Scientist: The target is a DUF4806 domain-containing protein from Aphidinae, possibly just one domain: MNTISDLNAFNQKLSEDEIFCHNVINQLTYIGGKHAKAMIKRIMDKLFTNELLQLFSYSGKKGKTKFSDQMICPIIFDAVKKQSKFKNVTQNEMEEVVKYVLA

The starting minibinder is: NPSKAELEARLDRLQDILLEDSFRNGGGDPSKLSPEEKLAMLYLSRAIDRLDDATPEERERIVAEAEELIAEARRAREEARRAAQ

The two are predicted to dock like this:
Amino acid sequence: MNTISDLNAFNQKLSEDEIFCHNVINQLTYIGGKHAKAMIKRIMDKLFTNELLQLFSYSGKKGKTKFSDQMICPIIFDAVKKQSKFKNVTQNEMEEVVKYVLA
Amino acid sequence: NPSKAELEARLDRLQDILLEDSFRNGGGDPSKLSPEEKLAMLYLSRAIDRLDDATPEERERIVAEAEELIAEARRAREEARRAAQ
Repeated sequence: MNTISDLNAFNQKLSEDEIFCHNVINQLTYIGGKHAKAMIKRIMDKLFTNELLQLFSYSGKKGKTKFSDQMICPIIFDAVKKQSKFKNVTQNEMEEVVKYVLA
Repeated sequence: NPSKAELEARLDRLQDILLEDSFRNGGGDPSKLSPEEKLAMLYLSRAIDRLDDATPEERERIVAEAEELIAEARRAREEARRAAQ
């Protein structure tokens, strides 16, 4: 995804189409990683250009758009937790990784 | 003399290709993945992690196998596209 418009269209489809949402989660799970941090970074690098990521902060600070409000945000976390080896990873741990990737 | 980092980048690009192909071909529906795509996805999900413990020769074999699996998935899709015309 290269633009906010692309992301808004994707978020809308995730919210409207439960089957599509489930399929995206399953596809993102295939990306994998050695640990949750690596998986989240890998997922974000594949989904977003750096130009798009620069427009966000996790909580929306300093005039940036709030990443945690995007429908794709909980979808990424769901994909990570679908990995059996990461089922015990906390949401706070995953949020800290996203904040790191956006910084 | 590719480094571990170069081979990781190659595997990461191959995973990008496969993810993009799967969304393009089936909208992300796992039931619409071809057998070749499923095999490539499973292989790639673990391949990047395996580079840490691999010898340089094993790293090159891992990357070569990943490239072959993607090439086979693409050939299978091209064959299916031609058959549908």

Colleague: All structures and binding changes here are computed predictions, not measurements.

Scientist: The first candidate is Q15S+F23Y+L33H, in the binder's first helix and the following loop. The starting baseline has no reliable pose, so their original contacts are unknown. Is predicted affinity enhanced?

Colleague: No, diminished. This candidate has no dependable placement either, so contacts can't explain the drop.

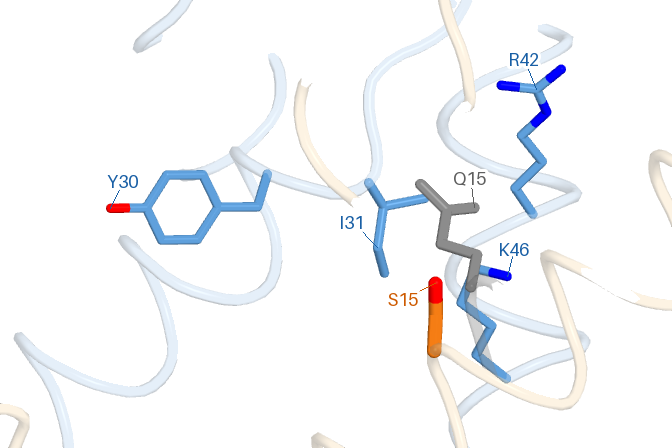
Q15S near target Y30, I31, R42 and K46, with old side chains gray, new ones orange and target residues blue. Here and below, any dashes link polar atoms that lie close in one sampled model; a bond that most other predictions lack is treated as absent in the text.

Scientist: I only have budget for variants that improve binding. Does D16A+L19M+S45R, across the first two helices, qualify?

Colleague: It doesn't; predicted binding goes down. It removes a negative charge and adds a positive one, but without a trustworthy pose the cause is unclear.

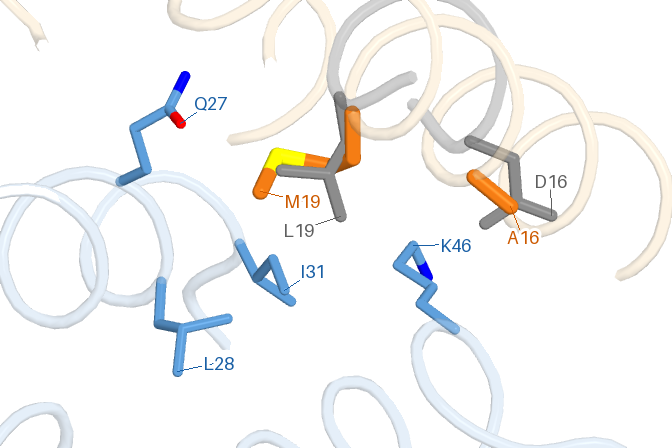
L19M and D16A with target Q27, L28, I31 and K46.

Scientist: Predict the consequence of D16S+P30L, in the first helix and loop, for target engagement.

Colleague: Probably no change. The binder still finds no definite position, and the starting design remains the baseline.

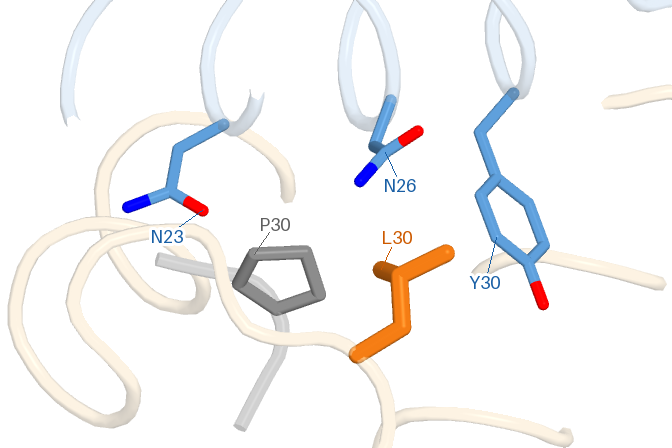
P30L with target N23, N26 and Y30.

Scientist: Q15N+F23K+G28T alters the same helix and loop. Does it show enhanced affinity?

Colleague: No, the prediction is weaker. Its placement is also uncertain, leaving no contacts to interpret.

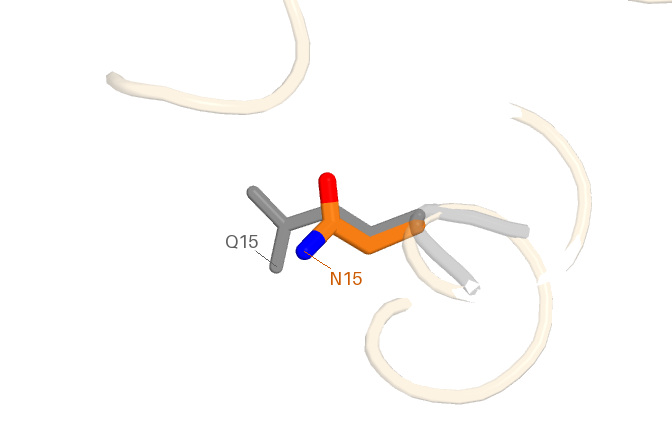
Q15N, with no target residue close enough to draw.

Scientist: G28P+L42R+A73I changes the loop, second helix and third helix, all at positions without known partners. Does it earn a place in my budget?

Colleague: It does; predicted binding rises sharply, making this the baseline. Binder P28 now rests against target F10 and L47. Binder R42 lies against target Y30 and hydrogen-bonds to it, while I73 makes no lasting contact. Proline may stiffen the loop and fit a hydrophobic patch, though no single replacement can take the credit.

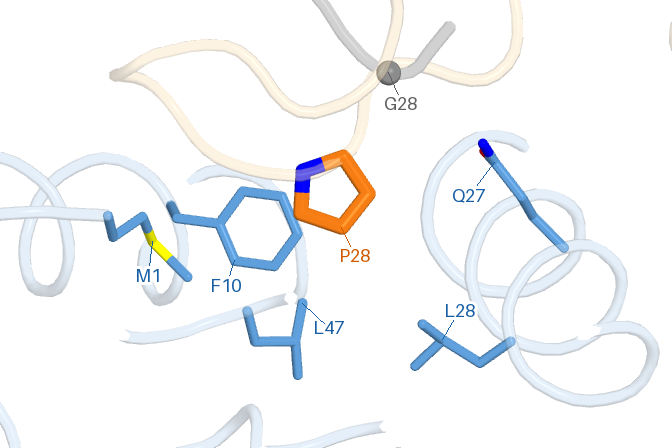
G28P with target M1, F10, Q27, L28 and L47.

Scientist: Take D16S+L18T+M41V. In the first helix, D16 forms a salt bridge with target K46, and L18 has no regular partner. In the second, M41 contacts target Y30 and I31. What happens to engagement?

Colleague: It probably strengthens, and all three replacements join the baseline. S16 hydrogen-bonds to target K46, V41 keeps methionine's partners, and T18 stays uninvolved. Binder Q15 trades its bonds to target Y30 and R42 for one to K46, which binder L19 now also touches. That regrouping may help. D16S was also in a neutral candidate, so any benefit may depend on context.

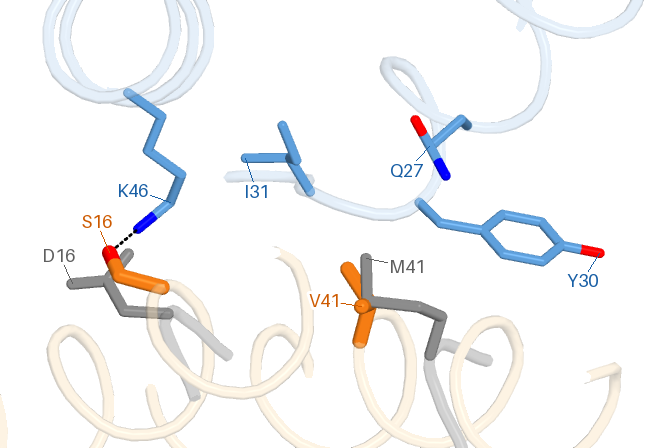
M41V and D16S with target Q27, Y30, I31 and K46.

Scientist: Consider P28Q+D29T+D49Y. In the loop, P28 contacts target F10, V24 and L47, and D29 grazes F20 and Q27. Second-helix D49 pairs with target K85. Is affinity enhanced?

Colleague: No, greatly diminished in the prediction, and the pose becomes unreliable. Putting polar glutamine on a hydrophobic patch and losing a salt bridge could both hurt.

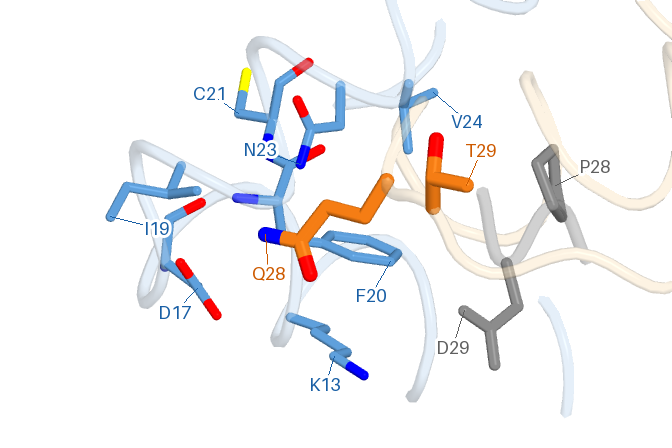
P28Q and D29T with target K13, D17, F20, N23 and V24.

Scientist: G27D+P28S+D49S revisits two of those positions and adds loop G27, which brushes target M1 and F10. Does it qualify?

Colleague: It doesn't; predicted binding falls steeply, with no settled pose. Binder P28 and D49 again go together, so I can't separate their contributions.

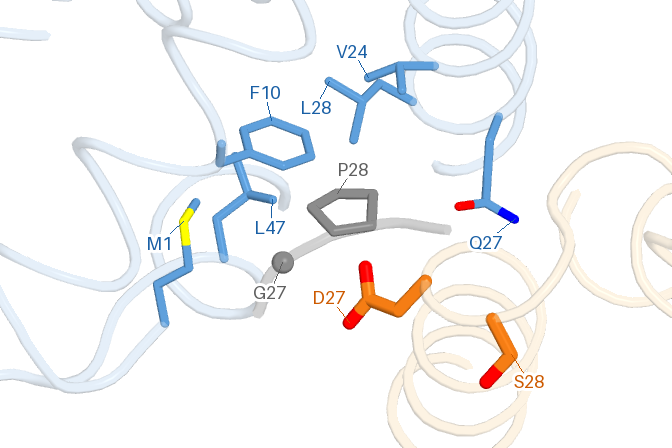
P28S and G27D with target M1, F10, V24, Q27, L28 and L47.

Scientist: In P30S+K38N, loop P30 starts against target F20, N23, V24 and Q27, and second-helix K38 against Y30. What do you expect?

Colleague: Probably stronger engagement, so this becomes the baseline. S30 hydrogen-bonds to the backbone of target N23, including through its own backbone, and still touches Q27. N38 keeps the contact with target Y30 and hydrogen-bonds to Q27. Unlike proline, serine has a backbone NH to donate. The added polar pairing plausibly outweighs losing the salt bridge between binder D12 and target R42.

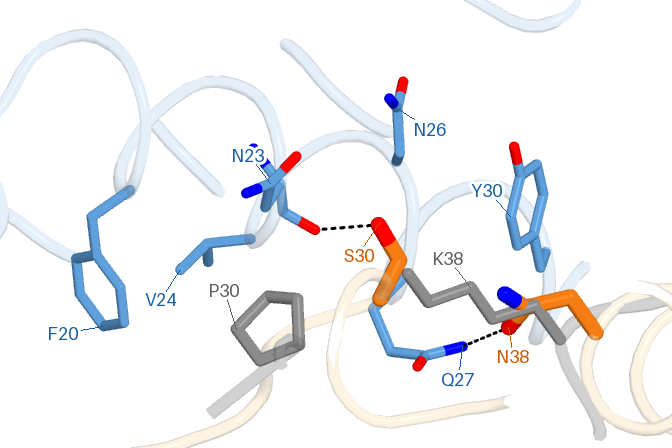
P30S and K38N with target F20, N23, V24, N26, Q27 and Y30.

Scientist: Does F23D+G27I+S31L enhance affinity? First-helix F23 leans on target K46 and L47, while loop G27 and S31 only skim F10 and N23, respectively.

Colleague: No, modelled affinity is far lower, and no clear pose survives. Aspartate probably can't replace phenylalanine's nonpolar surface, and the bulkier residues may distort the loop.

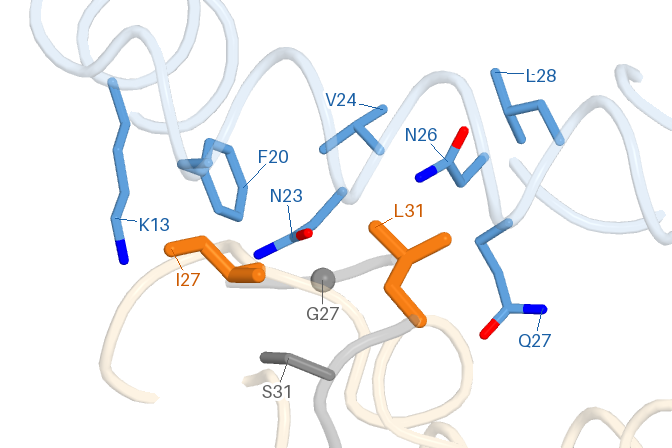
S31L and G27I with target K13, F20, N23, V24 and Q27.

Scientist: Next is Q15D+S22N+I48R. Binder Q15 contacts target K46 and I31, hydrogen-bonding to the former and the latter's backbone. S22 bonds to target Q27, and second-helix I48 lies against target R42. Is it worth funding?

Colleague: No; predicted binding drops heavily and placement becomes uncertain. Aspartate lacks glutamine's reach and donor group, and the new arginine could repel target R42.

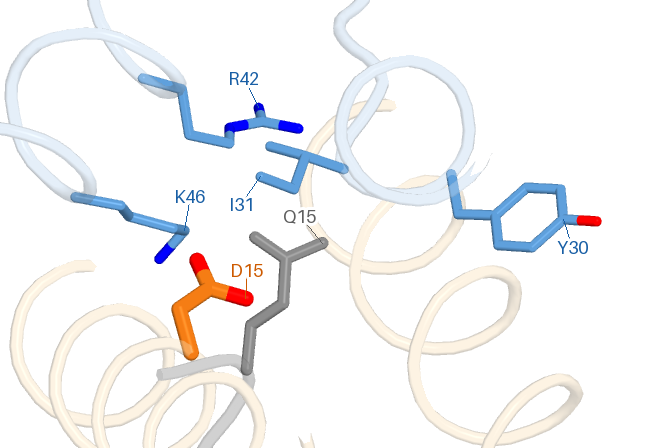
Q15D with target Y30, I31, R42 and K46.

Scientist: Predict the effect of G26W+D29S+S30M, all in the loop. G26 grazes target F10 and F20, D29 rests on F20, and S30 bonds to N23.

Colleague: Probably much weaker engagement. W26 reaches target L28 and L47, and M30 meets F20 and V24, but S29 has no steady partner. The bonds to target N23 vanish, and binder L19, S22 and P28 leave target Q27. The new hydrophobic contacts apparently don't compensate.

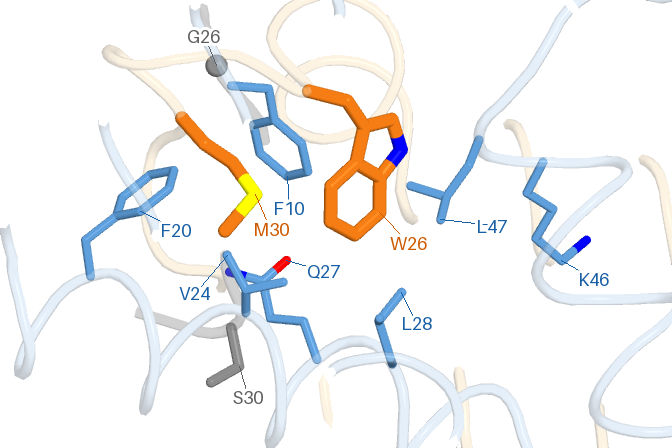
S30M and G26W with target F10, F20, V24, L28 and L47.

Scientist: G26Y+S45H changes that lightly touching glycine and second-helix S45, which hydrogen-bonds to target R42 and the backbone of I31 and G33. Is affinity enhanced?

Colleague: No, it is predicted to be much diminished. The binder shifts, with Y26 contacting target K13, D17 and F20, and H45 bonding to the backbone of Y30. Binder P28 loses target F10, and F23 loses K46. Either larger side chain might force the move.

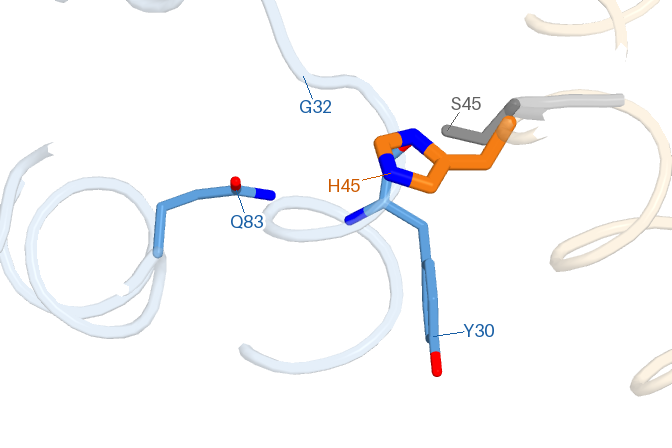
S45H with target Y30, G32 and Q83.

Scientist: With L33Y+D53S, loop L33 only brushes target Q27, and second-helix D53 only brushes K34. Does it make the budget?

Colleague: It doesn't; predicted binding plunges and the pose becomes doubtful. Such light contacts don't explain that, though loop shape or longer-range charge attraction might.

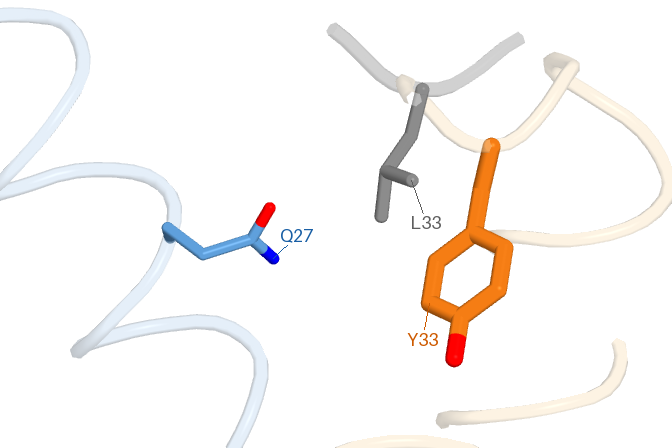
L33Y with target Q27.

Scientist: How would F23I+S30G+D53N affect engagement? Binder F23 sits on target K46 and L47, S30 bonds to N23, and D53 is at the edge of K34.

Colleague: It probably weakens greatly, with no firm placement. Isoleucine is hydrophobic but lacks the flat ring, glycine loosens the loop, and asparagine drops a charge. Any could contribute.

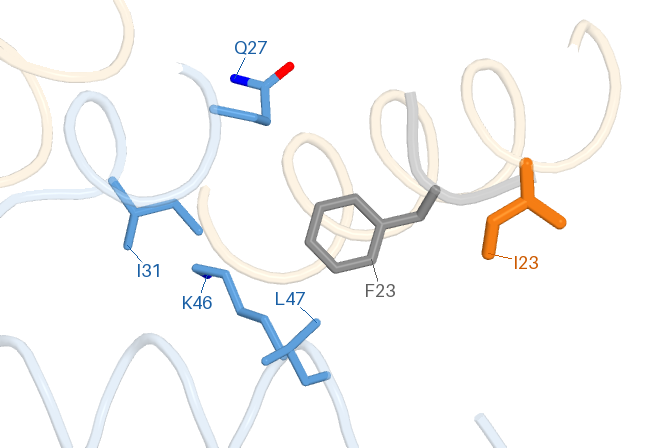
F23I with target Q27, I31, K46 and L47.

Scientist: Does Q15E+S31D improve affinity? Binder Q15 bonds to target I31 and K46, while S31 scarcely reaches N23.

Colleague: No, computed affinity is far worse, without a credible pose. Glutamate keeps glutamine's length but can't donate a hydrogen bond to a backbone carbonyl. That may matter, although S31D clouds the comparison.

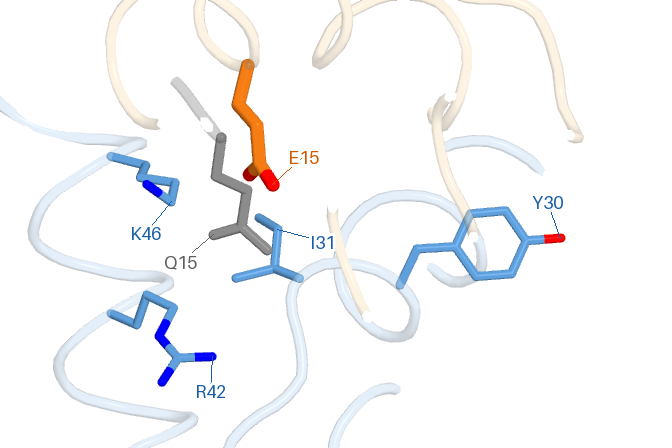
Q15E with target Y30, I31, R42 and K46.

Scientist: For D49F+D53S, binder D49 now forms a salt bridge with target R42 and bonds to the backbone of K34, the residue D53 grazes. Does it qualify?

Colleague: No; predicted binding goes far down, and the pose is unresolved. Removing acidic groups beside these basic target residues is a likely cause.

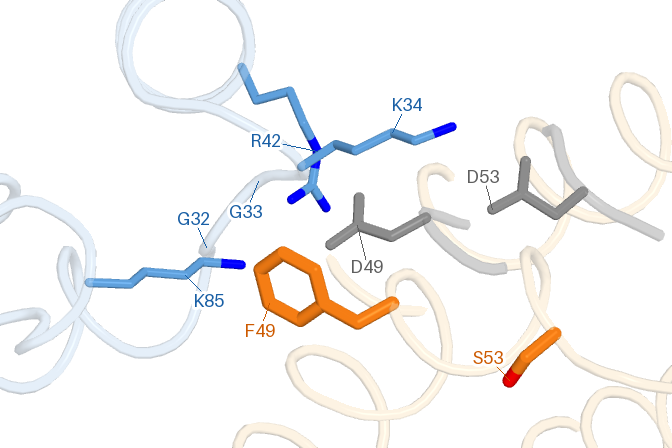
D49F and D53S with target G32, G33, K34, R42 and K85.

Scientist: What do you predict for Q15N+L19K+P28V? Binder Q15 and L19 both contact target I31 and K46, L19 also meets Q27, and P28 nestles among F10, Q27, L28 and L47.

Colleague: Probably far weaker engagement, with no stable placement. Asparagine shortens the reach, lysine brings positive charge toward target K46, and valine lacks proline's backbone constraint. Their effects can't be separated.

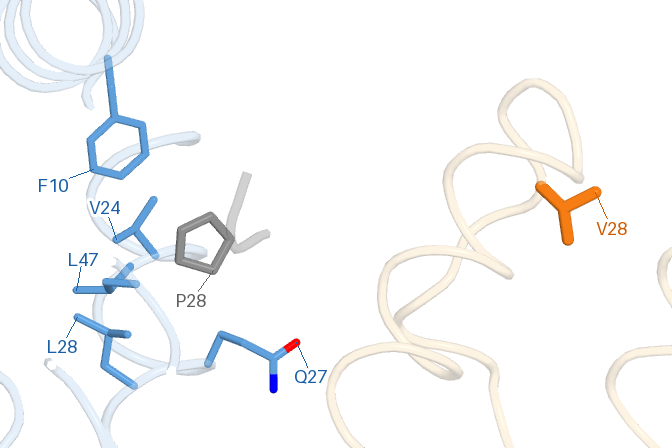
P28V with target F10, V24, Q27, L28 and L47.

Scientist: Is affinity enhanced by S30T+S45N+D49S? Binder S30 bonds to target N23, S45 to I31, G33 and R42, and D49 to K34 and R42.

Colleague: No, it is predicted to fall sharply, and the pose is uncertain. The serine sites may have little spare room, but losing D49's charge could also account for it.

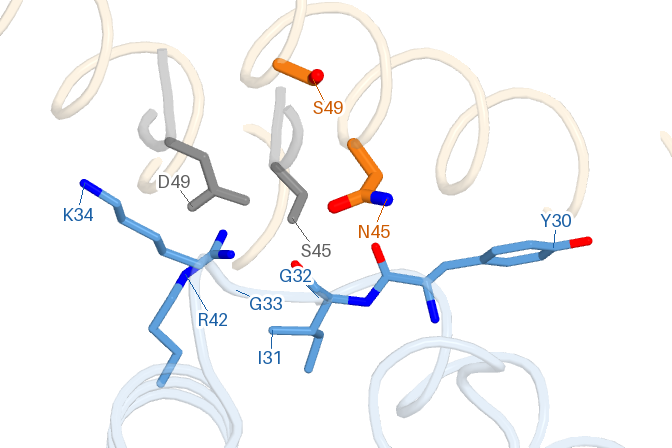
S45N and D49S with target Y30, I31, G32, G33, K34 and R42.

Scientist: Which design comes out best overall?

Colleague: The one carrying D16S+L18T+G28P+P30S+K38N+M41V+L42R+A73I. It has a confident modelled interface and far stronger predicted binding than the start: NPSKAELEARLDRLQSITLEDSFRNGGPDSSKLSPEENLAVRYLSRAIDRLDDATPEERERIVAEAEELIAEIRRAREEARRAAQ

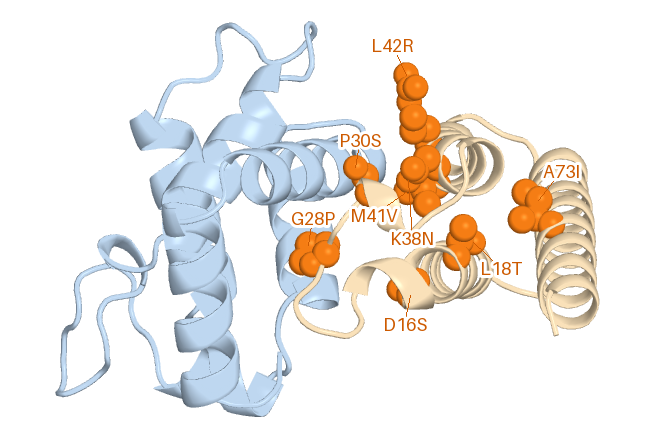
The final complex, with the target pale blue, the binder pale orange and changed side chains as orange spheres.

Scientist: So what does this target want from a binder?

Colleague: The predictions favor hydrophobic packing bordered by compact polar groups. In the binder's loop, that means proline at 28 against target F10, L28 and L47, and serine at 30 bonding to the backbone of target N23.

In the first helix, they favor nonpolar L19 and aromatic F23 against target K46, with D12, Q15 and S16 supplying its polar partners. Binder S22 and N38 hydrogen-bond to target Q27, while binder N38, V41 and R42 cover target Y30. Further along the second helix, small S45 bonds to the target's backbone, and acidic D49 and D52 meet the basic patch of target R42 and K34.

They disfavor bulky replacements for binder G26, G27 or S45, acids at 15, and giving up F23, P28 or the charges at 49 and 53. Every replacement came with others, so these preferences remain inferences.